The target was the bacterial UPF0434 protein GX714_00195.

Target sequence: MLNEELLAILACPACKSKVELVADRWLVCQNAECRRKYPIRDEIPIMLVEEGTKYIDVSPEDIAGMEP

Starting antibody Fv, numbered sequentially along each chain: VH: EVQLLESGGGLVQPGGSLRLSCAASGFTFSSHIMSWVRQAPGKGLEWVSSISDDGSSTYYADSVKGRFTISRDNSKNTLYLQMNSLRAEDTAVYYCAREEKFVADYPAEDPVWGQGTTVTVSS VL: QAVLTQPASLSASPGASASLTCTLRSGISVNRNMIYWYQQKPGSPPQYLLRYFSDYIKQQGSGVPSRFSGSKDASANAGILLISGLQSEDEADYYCMIEDNKADVFGGGTKLTVL

Folding the sequences together gives this model.
């Protein structure tokens, strides 16, 4: 479980924009041009550009229902 | 071996222009945020500009907004800084830097800096 | 008002410890910021040392000796770089940095003298 203090410092590793927690399982880049999403697996955010790139074309609505 | 090598510095008159380059090697350049940081003679470090991995987002210090343009060519592994309307206070060593964001339990890479290139703006 | 404030100079003896502070201005909490530390020797570019958010969220730079460590003093709203077992080669300028929104902000630097 990510704590609030960690969430406050997280930024997209590709573009520096803020990320928001979605469905307690995803960190979604708030930059509409970036569109990367990062899974949280076993309470570890996988904040790697290559990982986030896999989900560029998944909408924020659809990502919420996906298994990370 | 991660390496960053700046070039393009020199002597220029106020109001002039200069373009800095930074050649990157030893890592996947297109996957990293890059930045320019400068240091005036005898002074501290001042962030100048950053650019996203694909170049779609750029950020600038207030002191350079409207005069400097950061860009990158991922096919050539090269970062650029176009400096226009140069002023005496722009005199500095300009460093190319690879930013690193991460934390937590995942292994993280170090921020990396180049050797710098000197820009002198003088009549 | 400066975002990050560092004392201009600090002196310490070989073998002793030095505690370098980086104070964030009012309105920006040290507890919510990752504090980055850099070392710069004369005529050389800055070298990354470490970054510290908490004892569980931190990263030591590759090849940086364990005698360099980060911490925070929340009551002073400050990041701390501790250098133990001081050696003559530790004489350098030390800069702290935070990422404030989309900008990187450096402190003014501390010149450490080892006497």
């Amino acid at each position: 479980m990510l704590n609030e203090e960690l969430l406050a410092i997280l930024a997209c590793p590709a573009c520096k924009s803020k990320v928001e927690l979605v469905a307690d399982r995803w960190l979604v880049c708030q930059n509409a041009e970036c569109r990367r999403k990062y899974p949280i697996r076993d309470e570890i955010p996988i904040m790697l550009v290559e990982e986030g790139t896999k989900y560029i074309d998944v909408s924020p609505e659809d990502i919420a229902g996906m298994e990370p | 071996e991660v390496q960053l090598l700046e070039s393009g510095g020199g002597l220029v008159q106020p109001g002039g222009s200069l373009r800095l380059s930074c050649a990157a090697s030893g890592f996947t350049f297109s996957s990293h945020i890059m930045s320019w940081v400068r240091q005036a003679p005898g002074k501290g470090l001042e962030w100048v500009s950053s650019i996203s991995d694909d170049g779609s987002s750029t950020y600038y210090a207030d002191s350079v907004k409207g005069r400097f343009t950061i860009s990158r060519d991922n096919s050539k592994n090269t970062l650029y800084l176009q400096m226009n309307s140069l002023r005496a206070e722009d005199t500095a060593v300009y460093y190319c830097a690879r930013e690193e964001k991460f934390v937590a339990d995942y292994p993280a890479e170090d921020p990396v800096w180049g050797q710098g290139t000197t820009v002198t703006v003088s009549s | 008002q400066a975002v990050l404030t560092q004392p201009a100079s600090l002196s310490a003896s070989p073998g002793a410890s030095a505690s370098l502070t980086c104070t964030l201005r009012s309105g920006i909490s040290v507890n919510r910021n990752m504090i980055y530390w850099y070392q710069q020797k004369p005529g050389s570019p800055p070298q990354y040392l470490l970054r510290y958010f908490s004892d569980y969220i931190k990263q030591q730079g590759s090849g940086v000796p364990s005698r360099f460590s980060g911490s925070k003093d929340a009551s002073a709203n400050a990041g701390i770089l501790l250098i133990s077992g001081l050696q003559s080669e530790d004489e350098a300028d030390y800069y702290c940095m935070i990422e404030d929104n989309k900008a990187d902000v450096f402190g003014g630097g501390t010149k450490l003298t080892v006497l």

All structures and binding effects described here were computed rather than measured.

The first design carried heavy-chain D53Y, and its predicted effect on binding was unfavorable. The edit replaced a small acid in CDR-H2 with a bulky aromatic ring. Neither version could be placed reliably on the target, so no contact explained the result. The starting design remained the baseline.

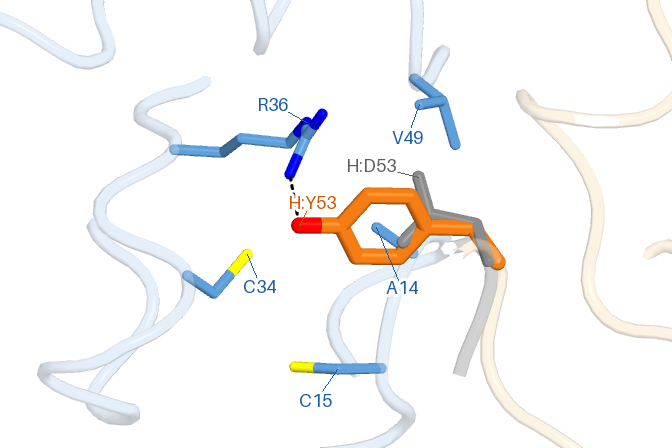
Heavy-chain D53Y near target Ala14, Arg36 and Val49, with the old side chain gray, the new one orange and target residues blue. Each close-up shows one of several predicted models, with close polar atoms joined by dashes; some don't hold up in repeat predictions, and the text doesn't count them.

With heavy-chain S31I, binding was expected to improve, and this design became the baseline. The antibody now took a well-defined position, with Ile31 of CDR-H1 against target Val49 and Glu50. A branched hydrocarbon probably suited the valine better than a small, polar serine had.

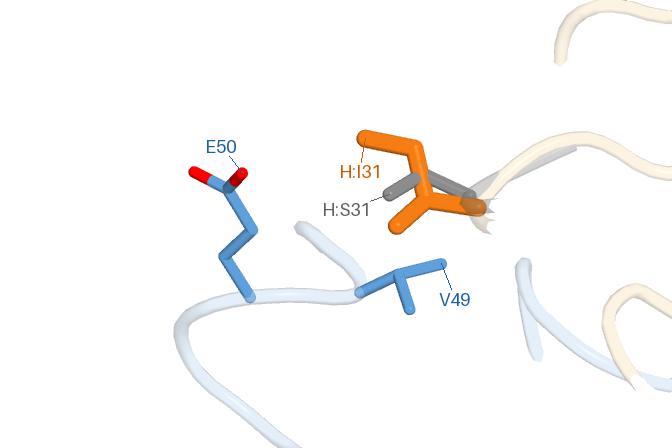
Heavy-chain S31I beside target Val49 and Glu50.

Pairing heavy-chain Y59T and Y106F brought a large predicted loss in complex formation. In the baseline, Tyr59 of CDR-H2 hydrogen-bonded to the backbone of target Cys15 and leaned on Lys16, while Tyr106 of CDR-H3 met target Ile46. The variant had no dependable pose. Threonine may have been too short to make the bond, but the two edits could not be judged separately.

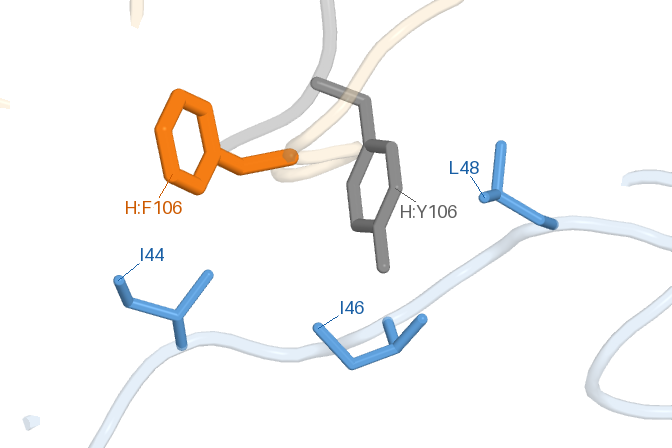
Heavy-chain Y106F with target Ile44, Ile46 and Leu48.

Heavy-chain Y106G reduced modelled target engagement relative to the baseline. Glycine removed the ring that had rested on target Ile46, and the binding geometry became uncertain. Lost hydrophobic contact and a more flexible loop were both plausible causes.

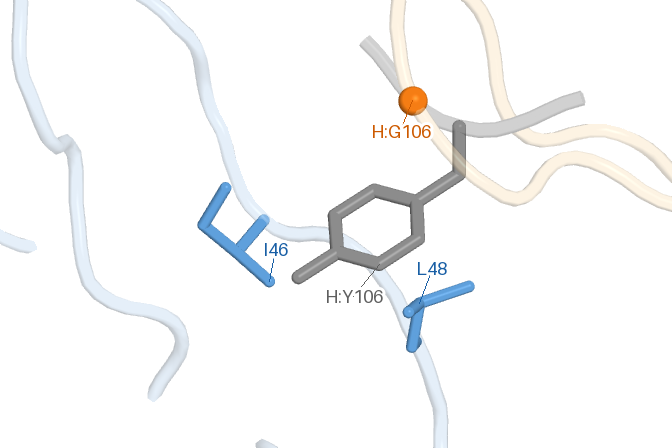
Heavy-chain Y106G with target Ile46 and Leu48.

For heavy-chain I33N, predicted binding deteriorated sharply. Ile33 of CDR-H1 had lain along target Pro13, Ala14, Cys15 and Lys16, whereas the variant gave no trustworthy complex. Asparagine is similar in size but polar, which suggested that this stretch of loop preferred a nonpolar partner.

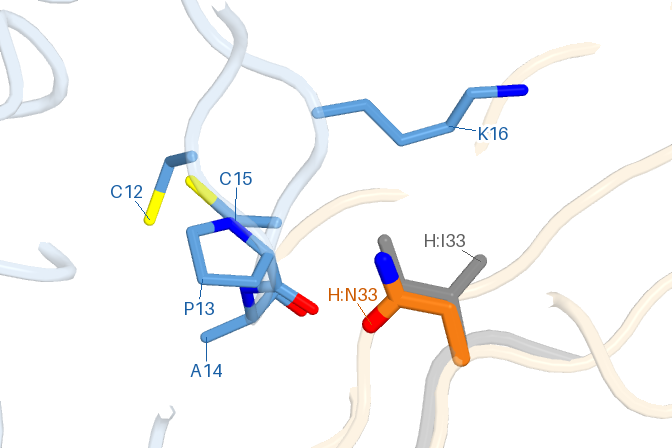
Heavy-chain I33N, laid onto the baseline pose, with target Cys12 through Lys16.

Heavy-chain I33D and Y106G together made the design inferior to the baseline in predicted binding. They removed the hydrophobic side chains that had met the target's Pro13 to Lys16 stretch and Ile46, and no clear pose emerged. The contacts did not explain why the pair cost less than I33N alone.

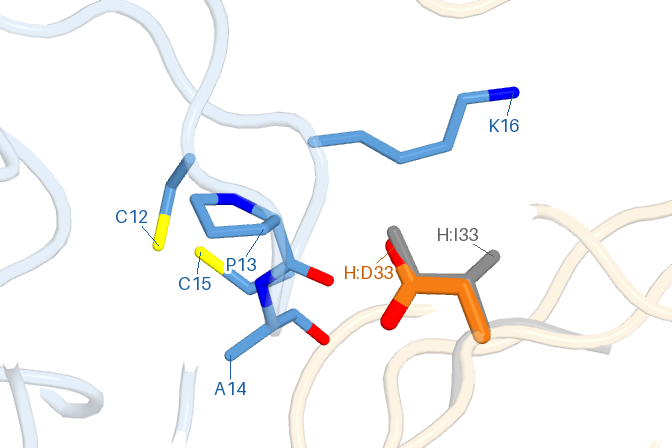
Heavy-chain I33D, overlaid on the baseline pose, with target Cys12 through Lys16.

The computed effect of heavy-chain Y106L on binding was roughly neutral, and the baseline kept its tyrosine. Leucine preserved the contact with target Ile46 and also reached Leu48. Read alongside the glycine result, this implied that the position needed hydrophobic bulk, though not necessarily a ring.

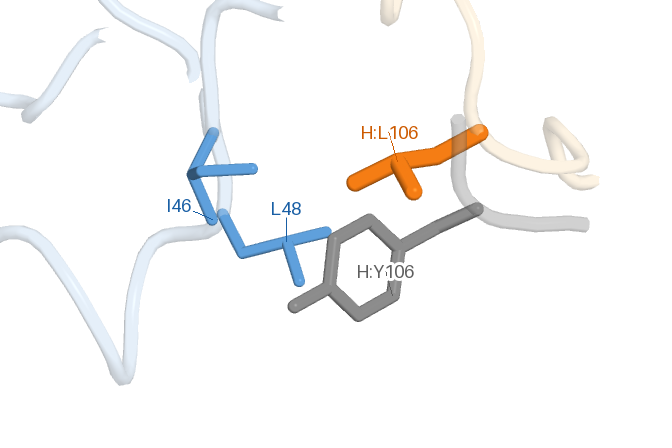
Heavy-chain Y106L beside target Ile46 and Leu48.

With heavy-chain K101I, binding was expected to improve greatly, and the edit was carried forward. Lys101 of CDR-H3 had touched target Pro13 and Lys16, putting two positive charges close together. Isoleucine kept both contacts and added target Ala11. Nearby, heavy-chain Glu99, Phe102 and Val103 gained packing against target Lys16, Ile9 and Pro13, respectively. Relief of charge repulsion and a closer nonpolar fit probably both contributed.

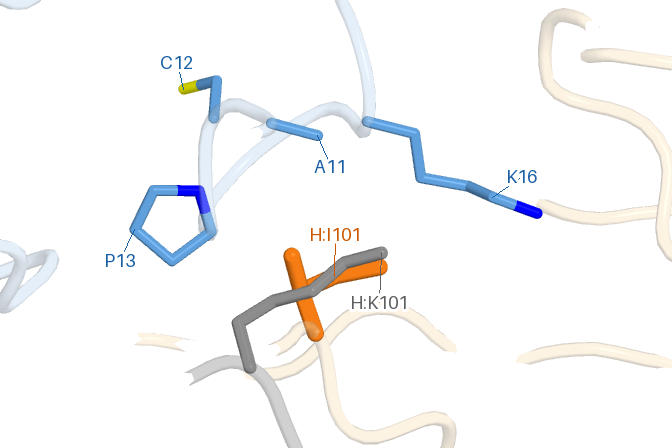
Heavy-chain K101I with target Ala11, Pro13 and Lys16.

Heavy-chain Y59F caused a large computed loss in complex formation. Without its hydroxyl, the ring lost the hydrogen bond to the backbone of target Cys15, only grazed that residue and left Lys16. Heavy-chain Glu99 and Phe102 also lost packing, although a few contacts formed elsewhere. Since only the hydroxyl had been removed, its bond appeared to be an important anchor.

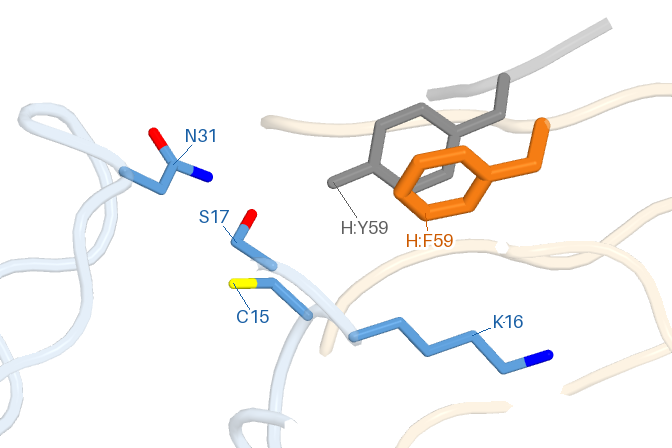
Heavy-chain Y59F with target Cys15, Lys16, Ser17 and Asn31.

Heavy-chain A104P improved modelled target engagement and joined the baseline. Alanine at this CDR-H3 position had contacted target Leu6 and Pro45, while proline sat against Leu10 and Pro45. Its compact ring restricts the backbone and may have held the loop in a shape suited to this hydrophobic patch, even though heavy-chain Val103 lost contact with target Pro13.

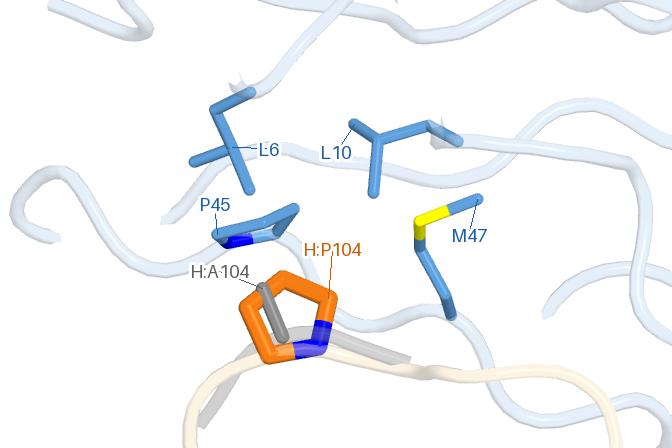
Heavy-chain A104P among target Leu6, Leu10, Pro45 and Met47.

For heavy-chain V103G, predicted binding fell far below the baseline. Valine had pressed against target Met47, which glycine scarcely reached, and heavy-chain Asp105 shifted from target Ile44 to Ile46. The valine probably both covered the methionine and steadied CDR-H3.

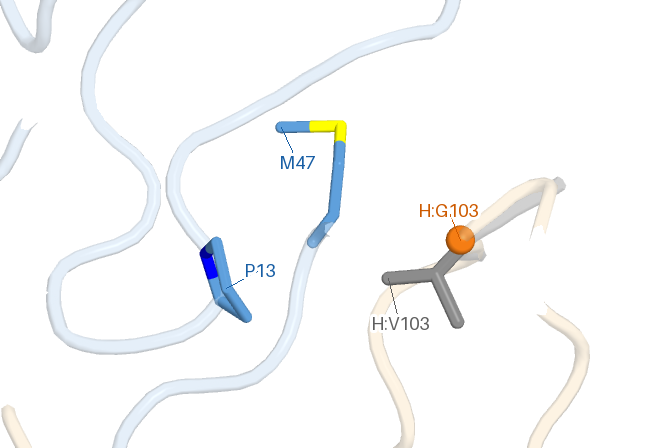
Heavy-chain V103G with target Pro13 and Met47.

Heavy-chain S50E left the design far inferior to the baseline in expected binding. Ser50 of CDR-H2 had hydrogen-bonded to target Lys16, and glutamate formed a salt bridge with it instead. Other contacts appeared too, but that lysine lost its packing with heavy-chain Tyr59 and its hydrogen bond to the backbone of light-chain Lys102. The longer acid may have crowded an already acidic site, showing how an added salt bridge can cost more than it returns.

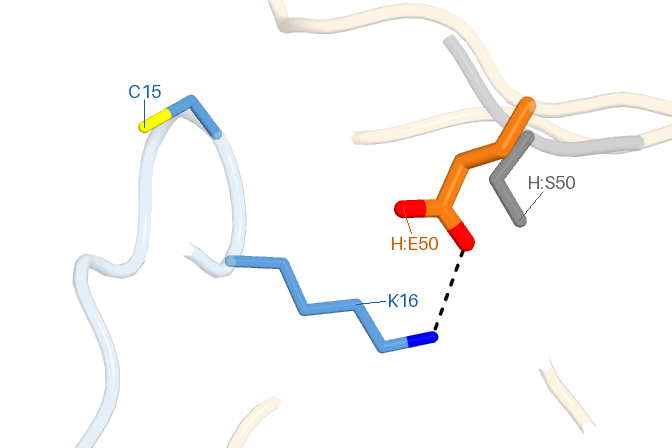
Heavy-chain S50E beside target Cys15 and Lys16.

The predicted effect of heavy-chain Y59L on binding was unfavorable. Leucine made no consistent target contact, giving up both the bond to Cys15 and the packing on Lys16. This again pointed to the tyrosine's reach and hydroxyl, although the contacts did not reveal why leucine cost less than phenylalanine had.

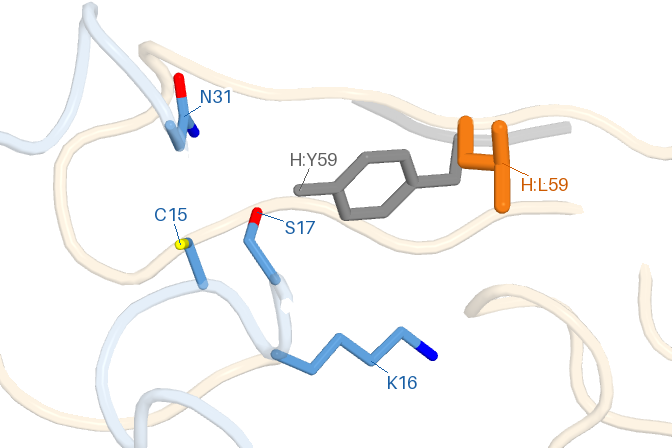
Heavy-chain Y59L with target Cys15, Lys16, Ser17 and Asn31.

With heavy-chain I31K and P104M combined, binding was expected to weaken. Lys31 only brushed target Val49 and Glu50, where isoleucine had packed against Val49. Met104 kept target Pro45 but traded Leu10 for Leu2 and Leu6. The light chain gained contacts with target Leu6 and Ile9, while heavy-chain Phe102 lost Leu6. Poorer packing at position 31, the loss of proline's rigidity, or both could have been responsible.

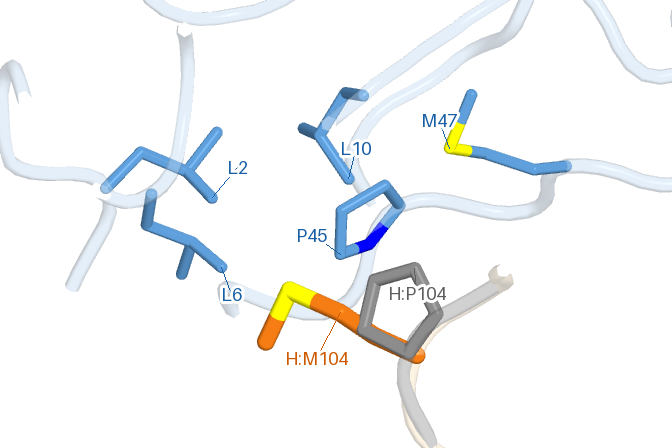
Heavy-chain P104M among target Leu2, Leu6, Leu10 and Pro45.

Heavy-chain I31L made little difference to computed complex formation, so isoleucine stayed. Leucine retained target Val49 and added Glu50, and heavy-chain Val103 regained target Pro13. Either branched hydrocarbon seemed adequate here, and the extra contacts brought no clear advantage.

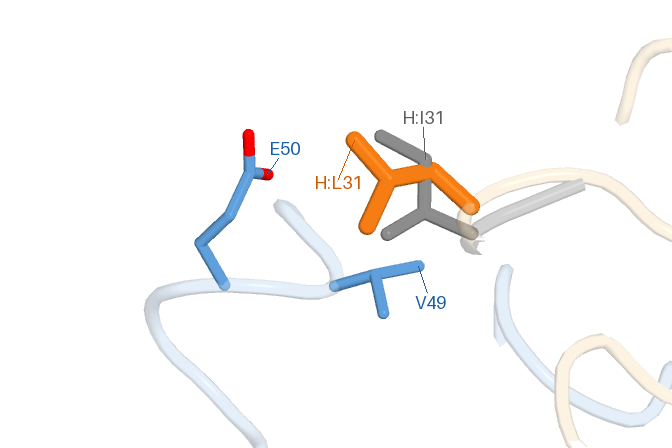
Heavy-chain I31L beside target Val49 and Glu50.

Heavy-chain D53I with light-chain N33E improved modelled target engagement, and both edits entered the baseline. Ile53 kept the aspartate's backbone hydrogen bond and packing with target Ala14. It gave up a salt bridge to target Arg36 and took over the Val49 contact from heavy-chain Ile31. Light-chain residue 33, in CDR-L1, only skimmed target Ile9 before and after. The visible change was therefore at position 53, but neither edit was tested alone, so neither could be credited.

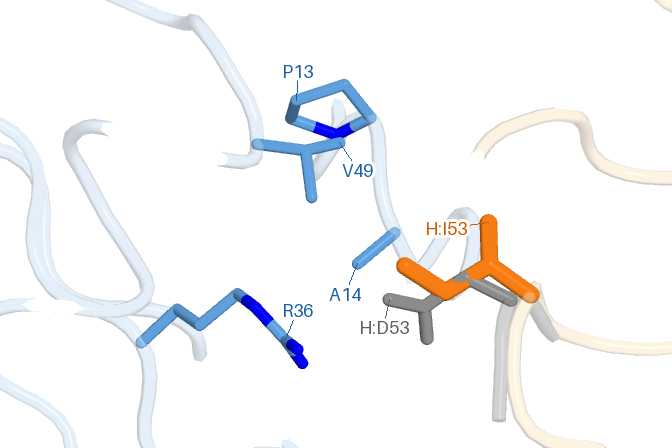
Heavy-chain D53I with target Pro13, Ala14, Arg36 and Val49.

This last design was the best overall, with far better predicted binding than the start and a confidently modelled interface. It carried heavy-chain S31I, D53I, K101I and A104P, together with light-chain N33E.

Final sequence: VH: EVQLLESGGGLVQPGGSLRLSCAASGFTFSIHIMSWVRQAPGKGLEWVSSISIDGSSTYYADSVKGRFTISRDNSKNTLYLQMNSLRAEDTAVYYCAREEIFVPDYPAEDPVWGQGTTVTVSS VL: QAVLTQPASLSASPGASASLTCTLRSGISVNREMIYWYQQKPGSPPQYLLRYFSDYIKQQGSGVPSRFSGSKDASANAGILLISGLQSEDEADYYCMIEDNKADVFGGGTKLTVL

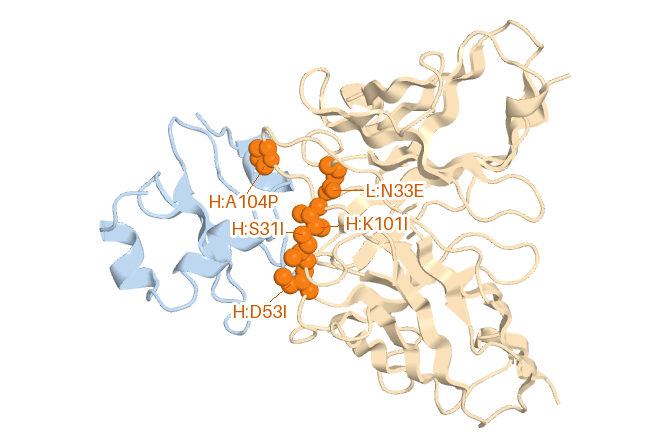
The final complex, with the target pale blue, the binder pale orange and side chains that differ from the start shown as orange spheres.

The predictions favored a binder that surrounded target Lys16 with complementary groups. Heavy-chain Glu99 and light-chain Glu99 and Asp104 supplied salt bridges, while the small heavy-chain Ser50 and the backbone of light-chain Lys102 supplied hydrogen bonds. Heavy-chain position 59 called for tyrosine, bonded to the backbone of target Cys15. Isoleucines at heavy-chain 33, 53 and 101 covered the same target loop.

On the neighboring hydrophobic surface, the predictions favored a largely nonpolar CDR-H3: Phe102 against target Leu6, Ile9 and Leu10, Val103 on target Met47, a compact Pro104 against target Leu10 and Pro45, and tyrosine or leucine at 106. Isoleucine or leucine suited heavy-chain 31, although Ile53 held target Val49 in the final model.

The heavy-chain changes to avoid, according to the predictions, were a positive charge at 101, a long acid at 50, a polar residue at 33, glycine at 103 or 106, tyrosine at 53 (tried only in the starting design), and loss of the tyrosine at 59.